Interviewer: The target is a bacterial YdhG-like domain-containing protein: MSETNQCESLEAYFNAQPEKTKQALLKLKECNLEVIPNTTELFNYNIPAYTLVEEGKREQQIMIAGYENHVGFYPNSTTIEKFKTELNGNKTGKGTVQFPLDKPLPKELIIKMIKFRLELLNTTKT

The starting design is a 77-residue minibinder: SLRERLRKELAKLQHEMNILLFLMAMDEDDIARYRAAGTEESRKKIKSSRQEFREYFKQYKAVKKRFDEVLEELENQ

Backbone model:
């Protein structure tokens, strides 16, 4: 396995980040733990993910990712659309948002998004 | 060095491919769940999830092509 292409563990992933990125990722992790204290931290596709429910499958997880100048937060498309106004100052995709490292993470907004994502899951029985 | 820059670029491209694969897998899981539900609302959600999957796959192919180009350049150093 080539070390040059991807990290092989969560510890390696976090330790490979620039220090500011690592600290921002840790704050994102803390937001998930605050909403879901019993979340399981997973390393799917060599990217950190956090379960919304016990033994949650991939669509029942929230992924986070580290970049050189921002962190990525991946709650899902419905959640991004719900908070579109509050996210107006951030780069977003259909199910993605970037939080730049030169600004404080909006902890209260992120917690609201995780809570909404959890509530959305509880109202869907499919 | 050039080799170091190319290795960093490969890592970035692999990271992006990993994210896209995860997102596509989530769409596949959603489609399977919606198919099991069998409602008019879930059929609309299947269409949306398939469209999202196609957009991610298009992005994945572009990233993969760039990855292969960078890898070839690194091997020629």
């Amino acid at each position: 396995m080539s070390e040059t292409n991807q990290c092989e563990s969560l510890e390696a992933y976090f330790n490979a980040q620039p220090e500011k990125t690592k600290q921002a990722l840790l704050k994102l992790k803390e937001c998930n733990l605050e909403v879901i204290p019993n979340t399981t931290e997973l390393f799917n596709y060599n990217i950190p993910a956090y379960t919304l429910v016990e033994e949650g499958k991939r669509e029942q997880q929230i992924m986070i990712a580290g970049y050189e100048n921002h962190v990525g937060f991946y709650p899902n498309s419905t959640t991004i659309e719900k908070f579109k106004t509050e996210l107006n100052g951030n780069k977003t995709g259909k199910g993605t948002v970037q939080f730049p490292l030169d600004k404080p993470l909006p902890k209260e907004l992120i917690i609201k998004m995780i809570k909404f994502r959890l509530e959305l899951l509880n109202t869907t029985k499919t | 060095s050039l080799r170091e820059r190319l290795r960093k670029e490969l890592a970035k491209l692999q990271h992006e491919m990993n994210i896209l694969l995860f997102l596509m897998a989530m769409d596949e899981d959603d489609i399977a769940r919606y198919r099991a539900a069998g409602t008019e609302e879930s059929r609309k959600k299947i269409k949306s999830s398939r469209q999202e999957f196609r957009e991610y796959f298009k992005q994945y192919k572009a990233v993969k092509k760039r990855f292969d180009e960078v890898l070839e350049e690194l091997e020629n150093q």

Where do they meet?

Designer: The binder's first helix runs from target Asn5, Gln6 and Tyr13, across Tyr45, Ile47, Met63 and Tyr67, to Arg58 and Glu59. Its second helix touches target Asn5 and Lys94. All the structures and binding outcomes here are computed predictions, not measurements.

Interviewer: Each variant faces the incumbent, the best design so far. Binder Glu40, in the second helix, has no steady target contact. Would changing glutamate 40 to proline strengthen binding?

Designer: No, predicted binding stays about the same. Proline makes no steady contact either.

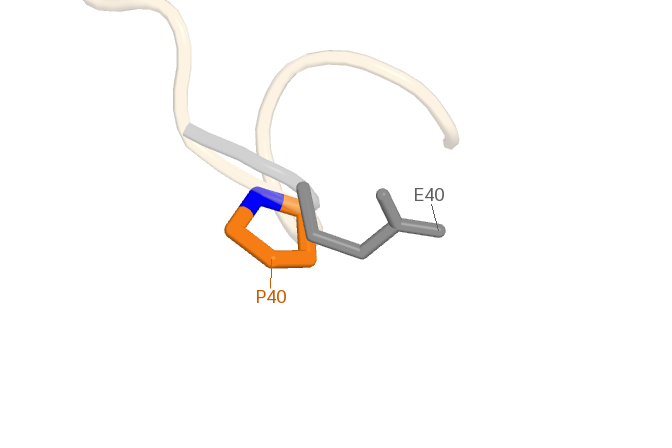
Glutamate 40 to proline, with the old side chain gray and the new orange; target residues, blue in these close-ups, are too distant to appear. The close-ups each come from a single predicted structure, whose polar contacts are dashed; the description keeps to bonds found in a majority of the models.

Interviewer: Binder Ile19, in the first helix, rests against target Ile47. Is complex formation favoured or disfavoured by isoleucine 19 to lysine?

Designer: Disfavoured, in the prediction. Lysine lies against target Tyr74 instead, and binder Gln14 loses target Asn5 and Gln6. A long, charged chain probably suits this hydrophobic patch poorly.

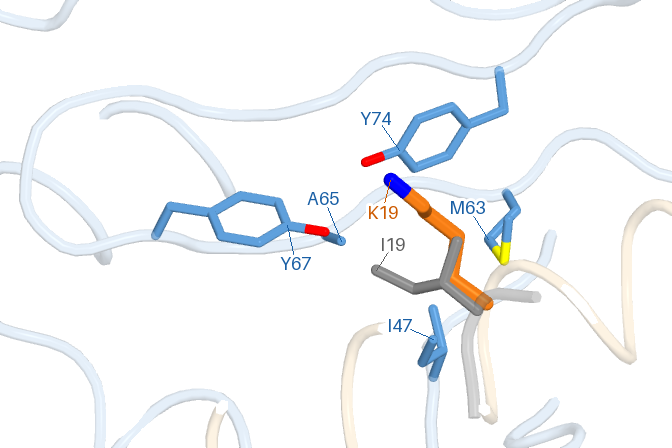
Isoleucine 19 to lysine, with target Ile47, Met63, Ala65, Tyr67 and Tyr74.

Interviewer: Binder Arg33, late in the first helix, has no lasting target contact. Predict the outcome of arginine 33 to threonine.

Designer: Complex formation is predicted to be essentially unaffected. Threonine only grazes target Glu59.

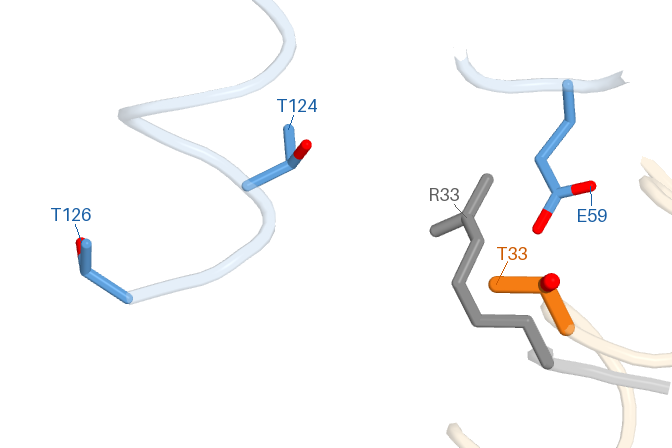
Arginine 33 to threonine, with target Glu59, Thr124 and Thr126.

Interviewer: Back to binder Ile19, against target Ile47. How does isoleucine 19 to tyrosine compare with the incumbent?

Designer: Its predicted affinity falls far short. The model cannot place this variant reliably, so I can only suspect that the ring is too bulky.

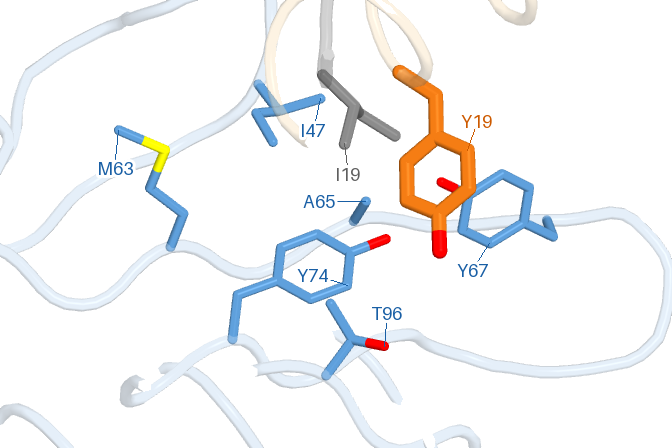
Isoleucine 19 to tyrosine, with target Ile47, Met63, Ala65, Tyr67, Tyr74 and Thr96.

Interviewer: Binder Glu55, in the second helix, makes no steady contact. Would glutamate 55 to lysine strengthen binding?

Designer: Yes, binding is predicted to strengthen, and this becomes the incumbent. Lys55 has no steady contact either, but binder Glu52 gains a hydrogen bond to the backbone of target Lys94, and binder Leu23 meets target Thr96. The effect seems indirect.

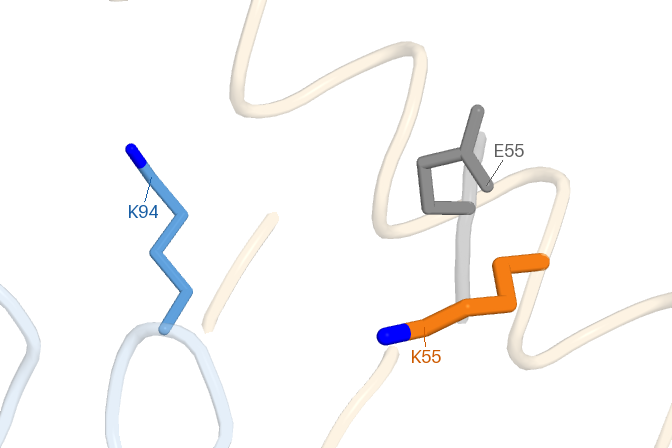
Glutamate 55 to lysine, with target Lys94.

Interviewer: Binder His15 hydrogen-bonds to target Tyr13 and lies against both it and Tyr67. Is complex formation favoured by histidine 15 to asparagine?

Designer: It is predicted to be favoured, so Asn15 joins Lys55 in the incumbent. Asparagine keeps the contacts with target Tyr13 and adds a hydrogen bond to the Gly66 backbone, which the compact amide probably reaches more easily than a ring. Other contacts rearrange, with binder Lys45 gaining a salt bridge to target Glu81.

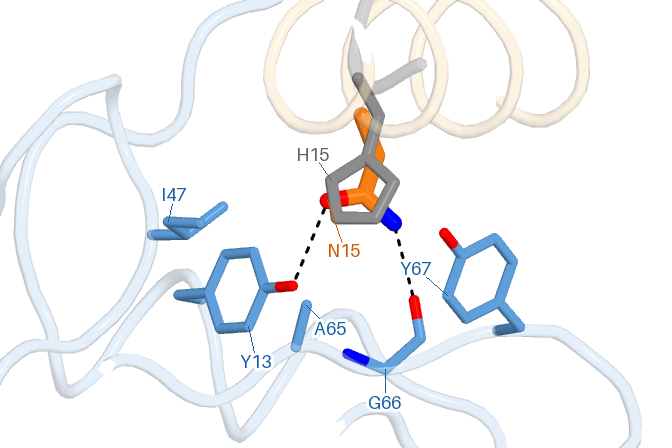
Histidine 15 to asparagine, with target Tyr13, Ile47, Ala65, Gly66 and Tyr67.

Interviewer: Binder Asp29 forms a salt bridge with target Arg58, but also touches the like-charged Glu59. Predict the outcome of aspartate 29 to asparagine.

Designer: Complex formation is predicted to be disfavoured. Asparagine holds neither residue. The salt bridge apparently outweighs any repulsion from the neighbouring glutamate.

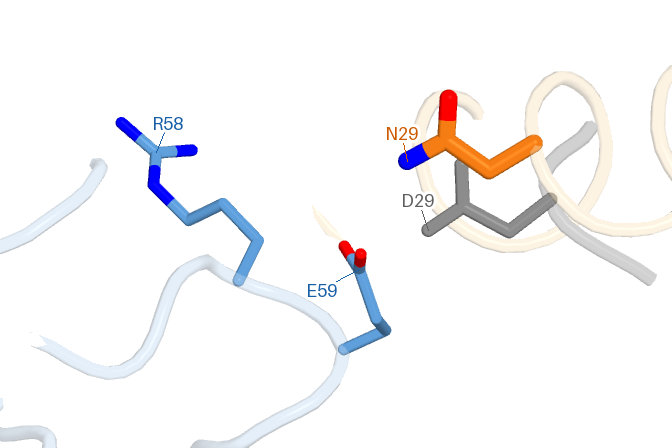
Aspartate 29 to asparagine, with target Arg58 and Glu59.

Interviewer: Binder Glu52 lies against target Lys94 and hydrogen-bonds to its backbone. How does glutamate 52 to aspartate compare?

Designer: It closely matches the incumbent's predicted affinity and is not kept. The shorter acid loses the hydrogen bond but still touches target Lys94, suggesting that this particular bond is dispensable.

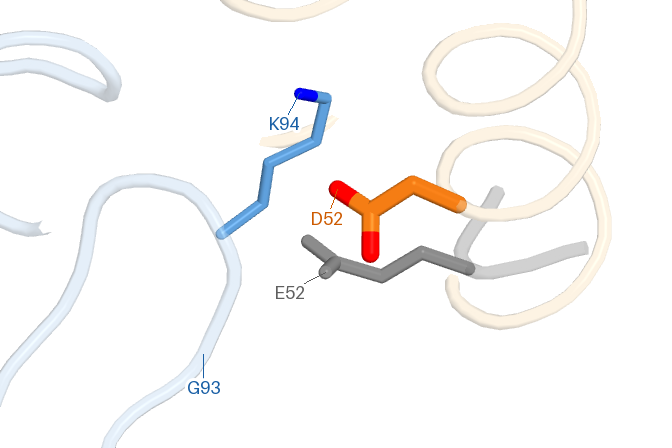
Glutamate 52 to aspartate, with target Gly93 and Lys94.

Interviewer: Binder Ala11 just brushes target Asn5. Would alanine 11 to threonine strengthen binding?

Designer: No, predicted binding weakens greatly. Threonine presses against target Asn5 and hydrogen-bonds to its backbone, while binder Asn15 loses its packing against target Tyr13. The branched side chain may prop the helix out of position, a cost the new bond would not repay.

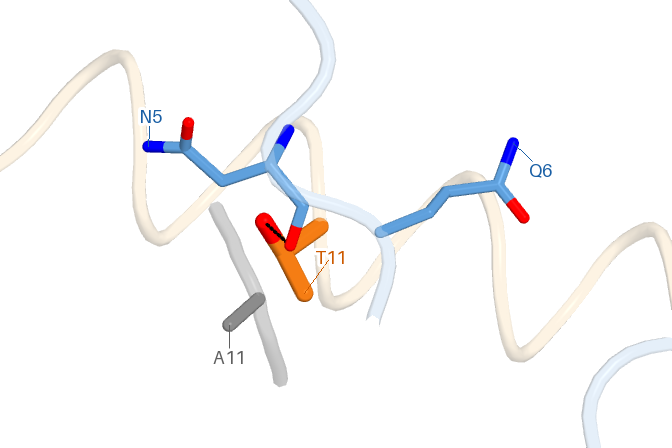
Alanine 11 to threonine, with target Asn5 and Gln6.

Interviewer: Binder Tyr56, in the second helix, lightly touches target Gly93 and Thr96. Does tyrosine 56 to glutamine favour the complex or disfavour it?

Designer: The prediction disfavours it. Glutamine has no steady contact, and binder Ser49 and Glu52 each lose an interaction with target Lys94. The ring may help seat this helix against that loop.

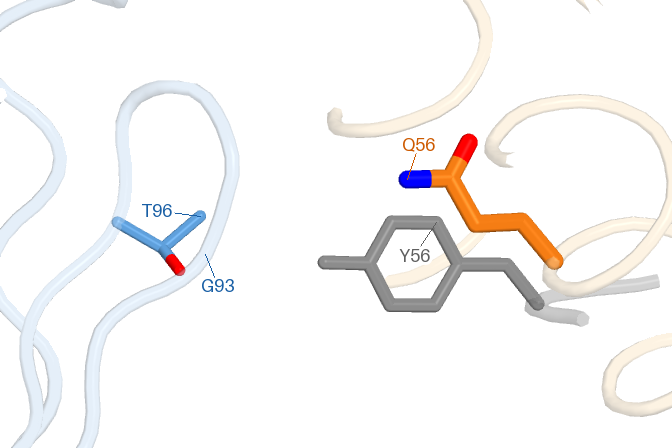
Tyrosine 56 to glutamine, with target Gly93 and Thr96.

Interviewer: In the incumbent, binder Ile19 now nestles against target Ala65, Tyr67 and Tyr74. Predict the outcome of isoleucine 19 to leucine.

Designer: Complex formation is predicted to be strongly disfavoured. Leucine keeps only target Tyr74, and binder Asn15 loses target Tyr13. These side chains are equal in size but branch differently, so shape appears to matter beyond hydrophobicity.

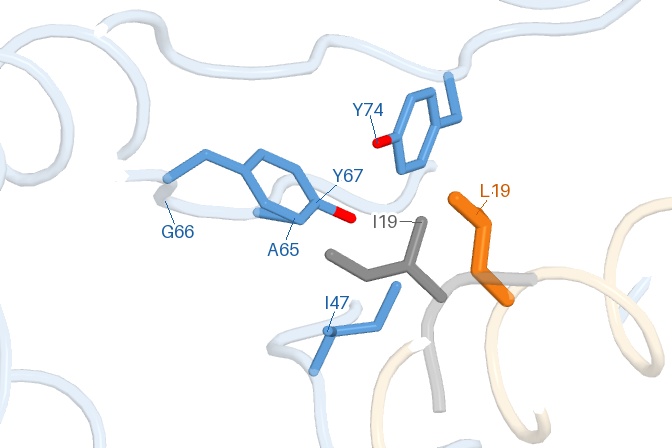
Isoleucine 19 to leucine, with target Ile47, Ala65, Gly66, Tyr67 and Tyr74.

Interviewer: With the same starting contacts, how does isoleucine 19 to glutamate compare?

Designer: It falls far below the incumbent in predicted affinity. Glutamate touches target Tyr67 and hydrogen-bonds to Tyr74, but the binder shifts and its Asn15 again loses target Tyr13. Together with lysine, tyrosine and leucine, this suggests a spot that closely fits isoleucine.

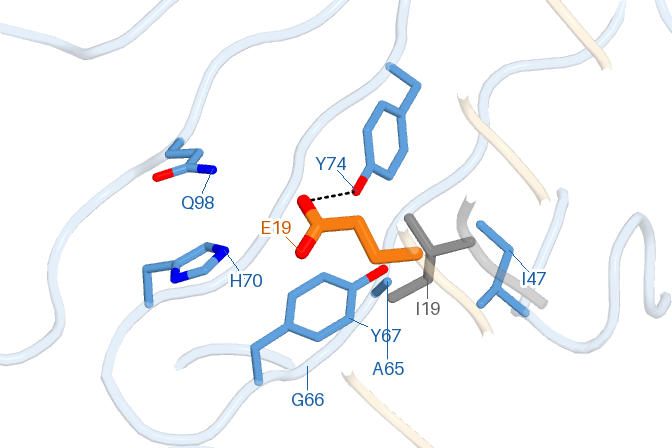
Isoleucine 19 to glutamate, with target Ile47, Ala65, Gly66, Tyr67, His70, Tyr74 and Gln98.

Interviewer: Binder Leu10 leans on target Asn5. Would leucine 10 to glutamine strengthen binding?

Designer: No, modelled binding stays about the same. Glutamine keeps the contact and adds a hydrogen bond to target Asn5. At this edge, such a bond may merely replace one with water.

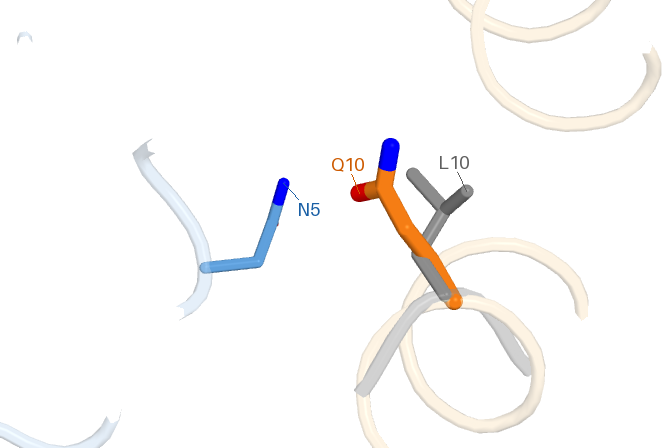
Leucine 10 to glutamine, with target Asn5.

Interviewer: Binder Glu52 still touches target Lys94 and bonds to its backbone. Is complex formation favoured or disfavoured by glutamate 52 to glycine?

Designer: Strongly disfavoured, the model predicts. Glycine makes no steady contact, and binder Met26 loses target Gly95. Since aspartate is tolerated, a side chain touching target Lys94 probably matters, though glycine may also loosen the helix.

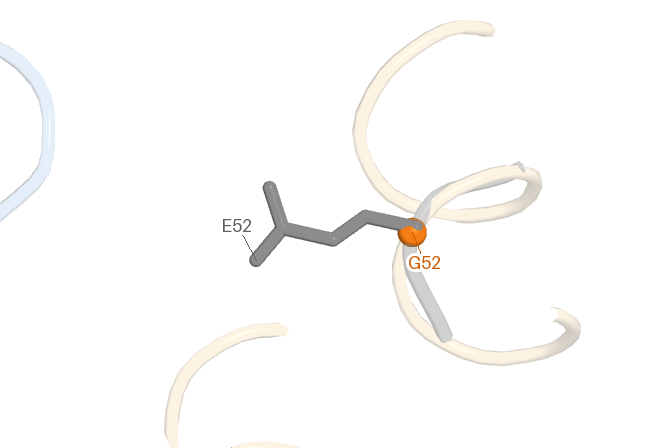
Glutamate 52 to glycine, with the old binder overlaid on the new pose and no target residue near enough to draw.

Interviewer: Binder Arg33 now hydrogen-bonds to target Ser77. Predict the outcome of arginine 33 to tyrosine.

Designer: It is predicted to leave complex formation much as it is. The bond disappears and nothing replaces it. As with threonine, this position seems to contribute little.

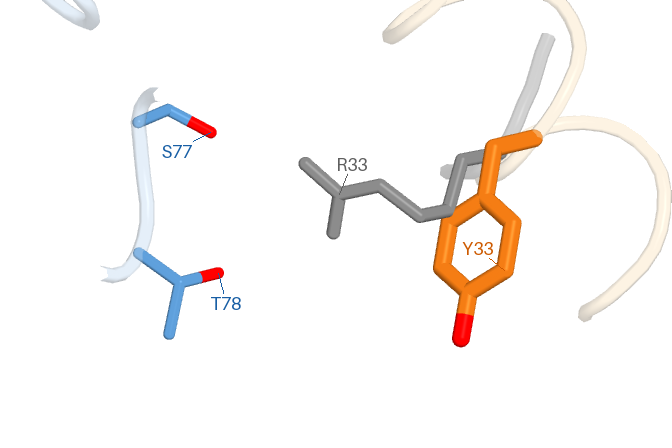
Arginine 33 to tyrosine, with target Ser77 and Thr78.

Interviewer: Binder Leu21 lies against target Tyr45. How does leucine 21 to threonine compare?

Designer: It outperforms the incumbent in predicted affinity and replaces it. Threonine still touches target Tyr45, while binder Asn18 gains target Asn46 and binder Phe67 gains target Asn5. Perhaps the smaller side chain lets the helix settle more snugly.

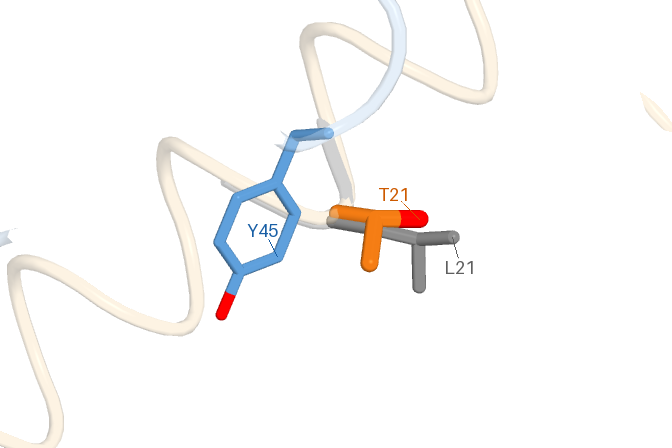
Leucine 21 to threonine, with target Tyr45.

Interviewer: Binder Leu23 rests on target Tyr74. Would leucine 23 to glutamine strengthen binding?

Designer: No, it is expected to weaken instead. Glutamine touches target Thr96 in place of Tyr74, and binder Leu10 and Gln14 both lose target Asn5. A nonpolar side chain probably suits that aromatic ring better.

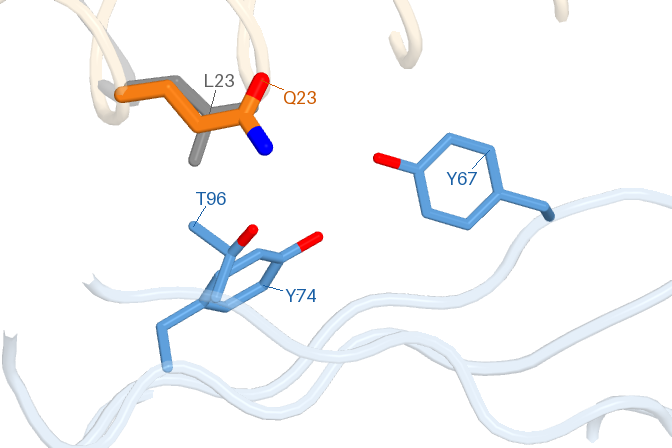
Leucine 23 to glutamine, with target Tyr67, Tyr74 and Thr96.

Interviewer: Binder Glu41, in the second helix, has no steady target contact. Is complex formation favoured or disfavoured by glutamate 41 to aspartate?

Designer: Neither, in the prediction. Aspartate keeps the charge and likewise stays clear of the target.

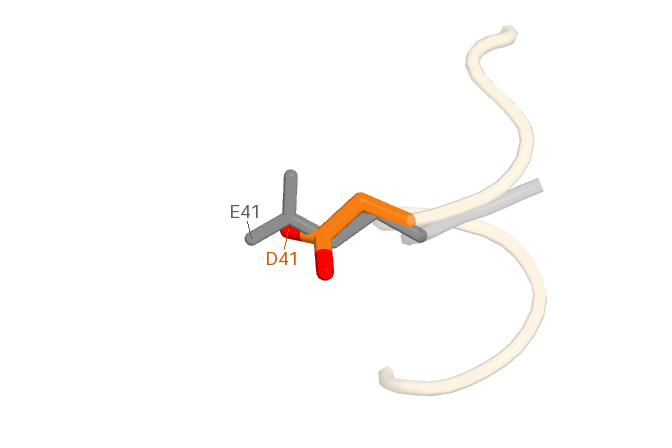
Glutamate 41 to aspartate, with no target residue close enough to draw.

Interviewer: Binder Ser49 sits against target Lys94. Predict the outcome of serine 49 to glutamate.

Designer: Complex formation is predicted to be disfavoured. Despite its opposite charge, glutamate hardly reaches target Lys94. Binder Glu52 loses its bond to that residue's backbone, and binder Asp30 its bond to target Ser77. The larger side chain may disturb the fit.

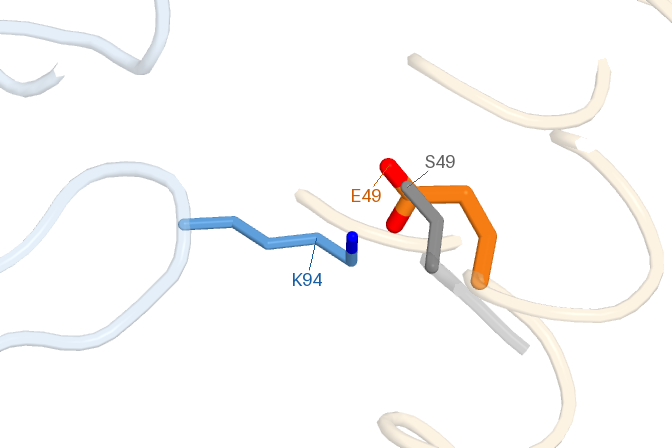
Serine 49 to glutamate, with target Lys94.

Interviewer: Which design is best overall?

Designer: The one combining glutamate 55 to lysine, histidine 15 to asparagine and leucine 21 to threonine. Its interface is confidently modelled, and its predicted binding is far better than the starting design's.

Its sequence is: SLRERLRKELAKLQNEMNILTFLMAMDEDDIARYRAAGTEESRKKIKSSRQEFRKYFKQYKAVKKRFDEVLEELENQ

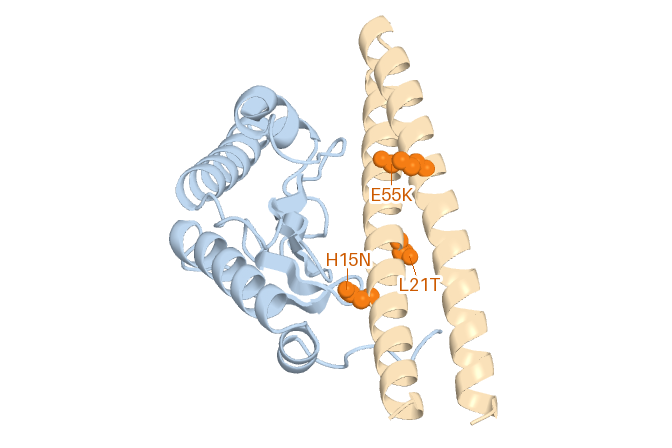
The final complex, with the target pale blue, the binder pale orange and the substituted side chains as orange spheres.

Interviewer: What does this target want from a binder?

Designer: The predictions favour a closely fitted hydrophobic centre on the first helix. Binder Ile19 meets target Ala65, Tyr67 and Tyr74, and binder Leu23 also covers that last ring. Binder Phe22, never substituted, spans target Tyr45, Ile47, Arg58, Met63 and Tyr74.

Around that centre, they favour compact side chains on the binder: alanine at 11, asparagine at 15 to bond with target Tyr13 and the Gly66 backbone, and threonine at 21 against target Tyr45. Binder position 29 wants an acid to pair with target Arg58. Near the target's Lys94 loop, the second helix does best with serine at 49, either acid at 52, lysine at 55 and tyrosine at 56. Binder positions 10, 33, 40 and 41 tolerate the substitutions tried.

The predictions argue against replacing binder Ile19, even with leucine, enlarging its residues 11 or 49, neutralising 29, making 23 polar, losing the ring at 56 or putting glycine at 52. An added hydrogen bond seems to help only when the surrounding fit survives.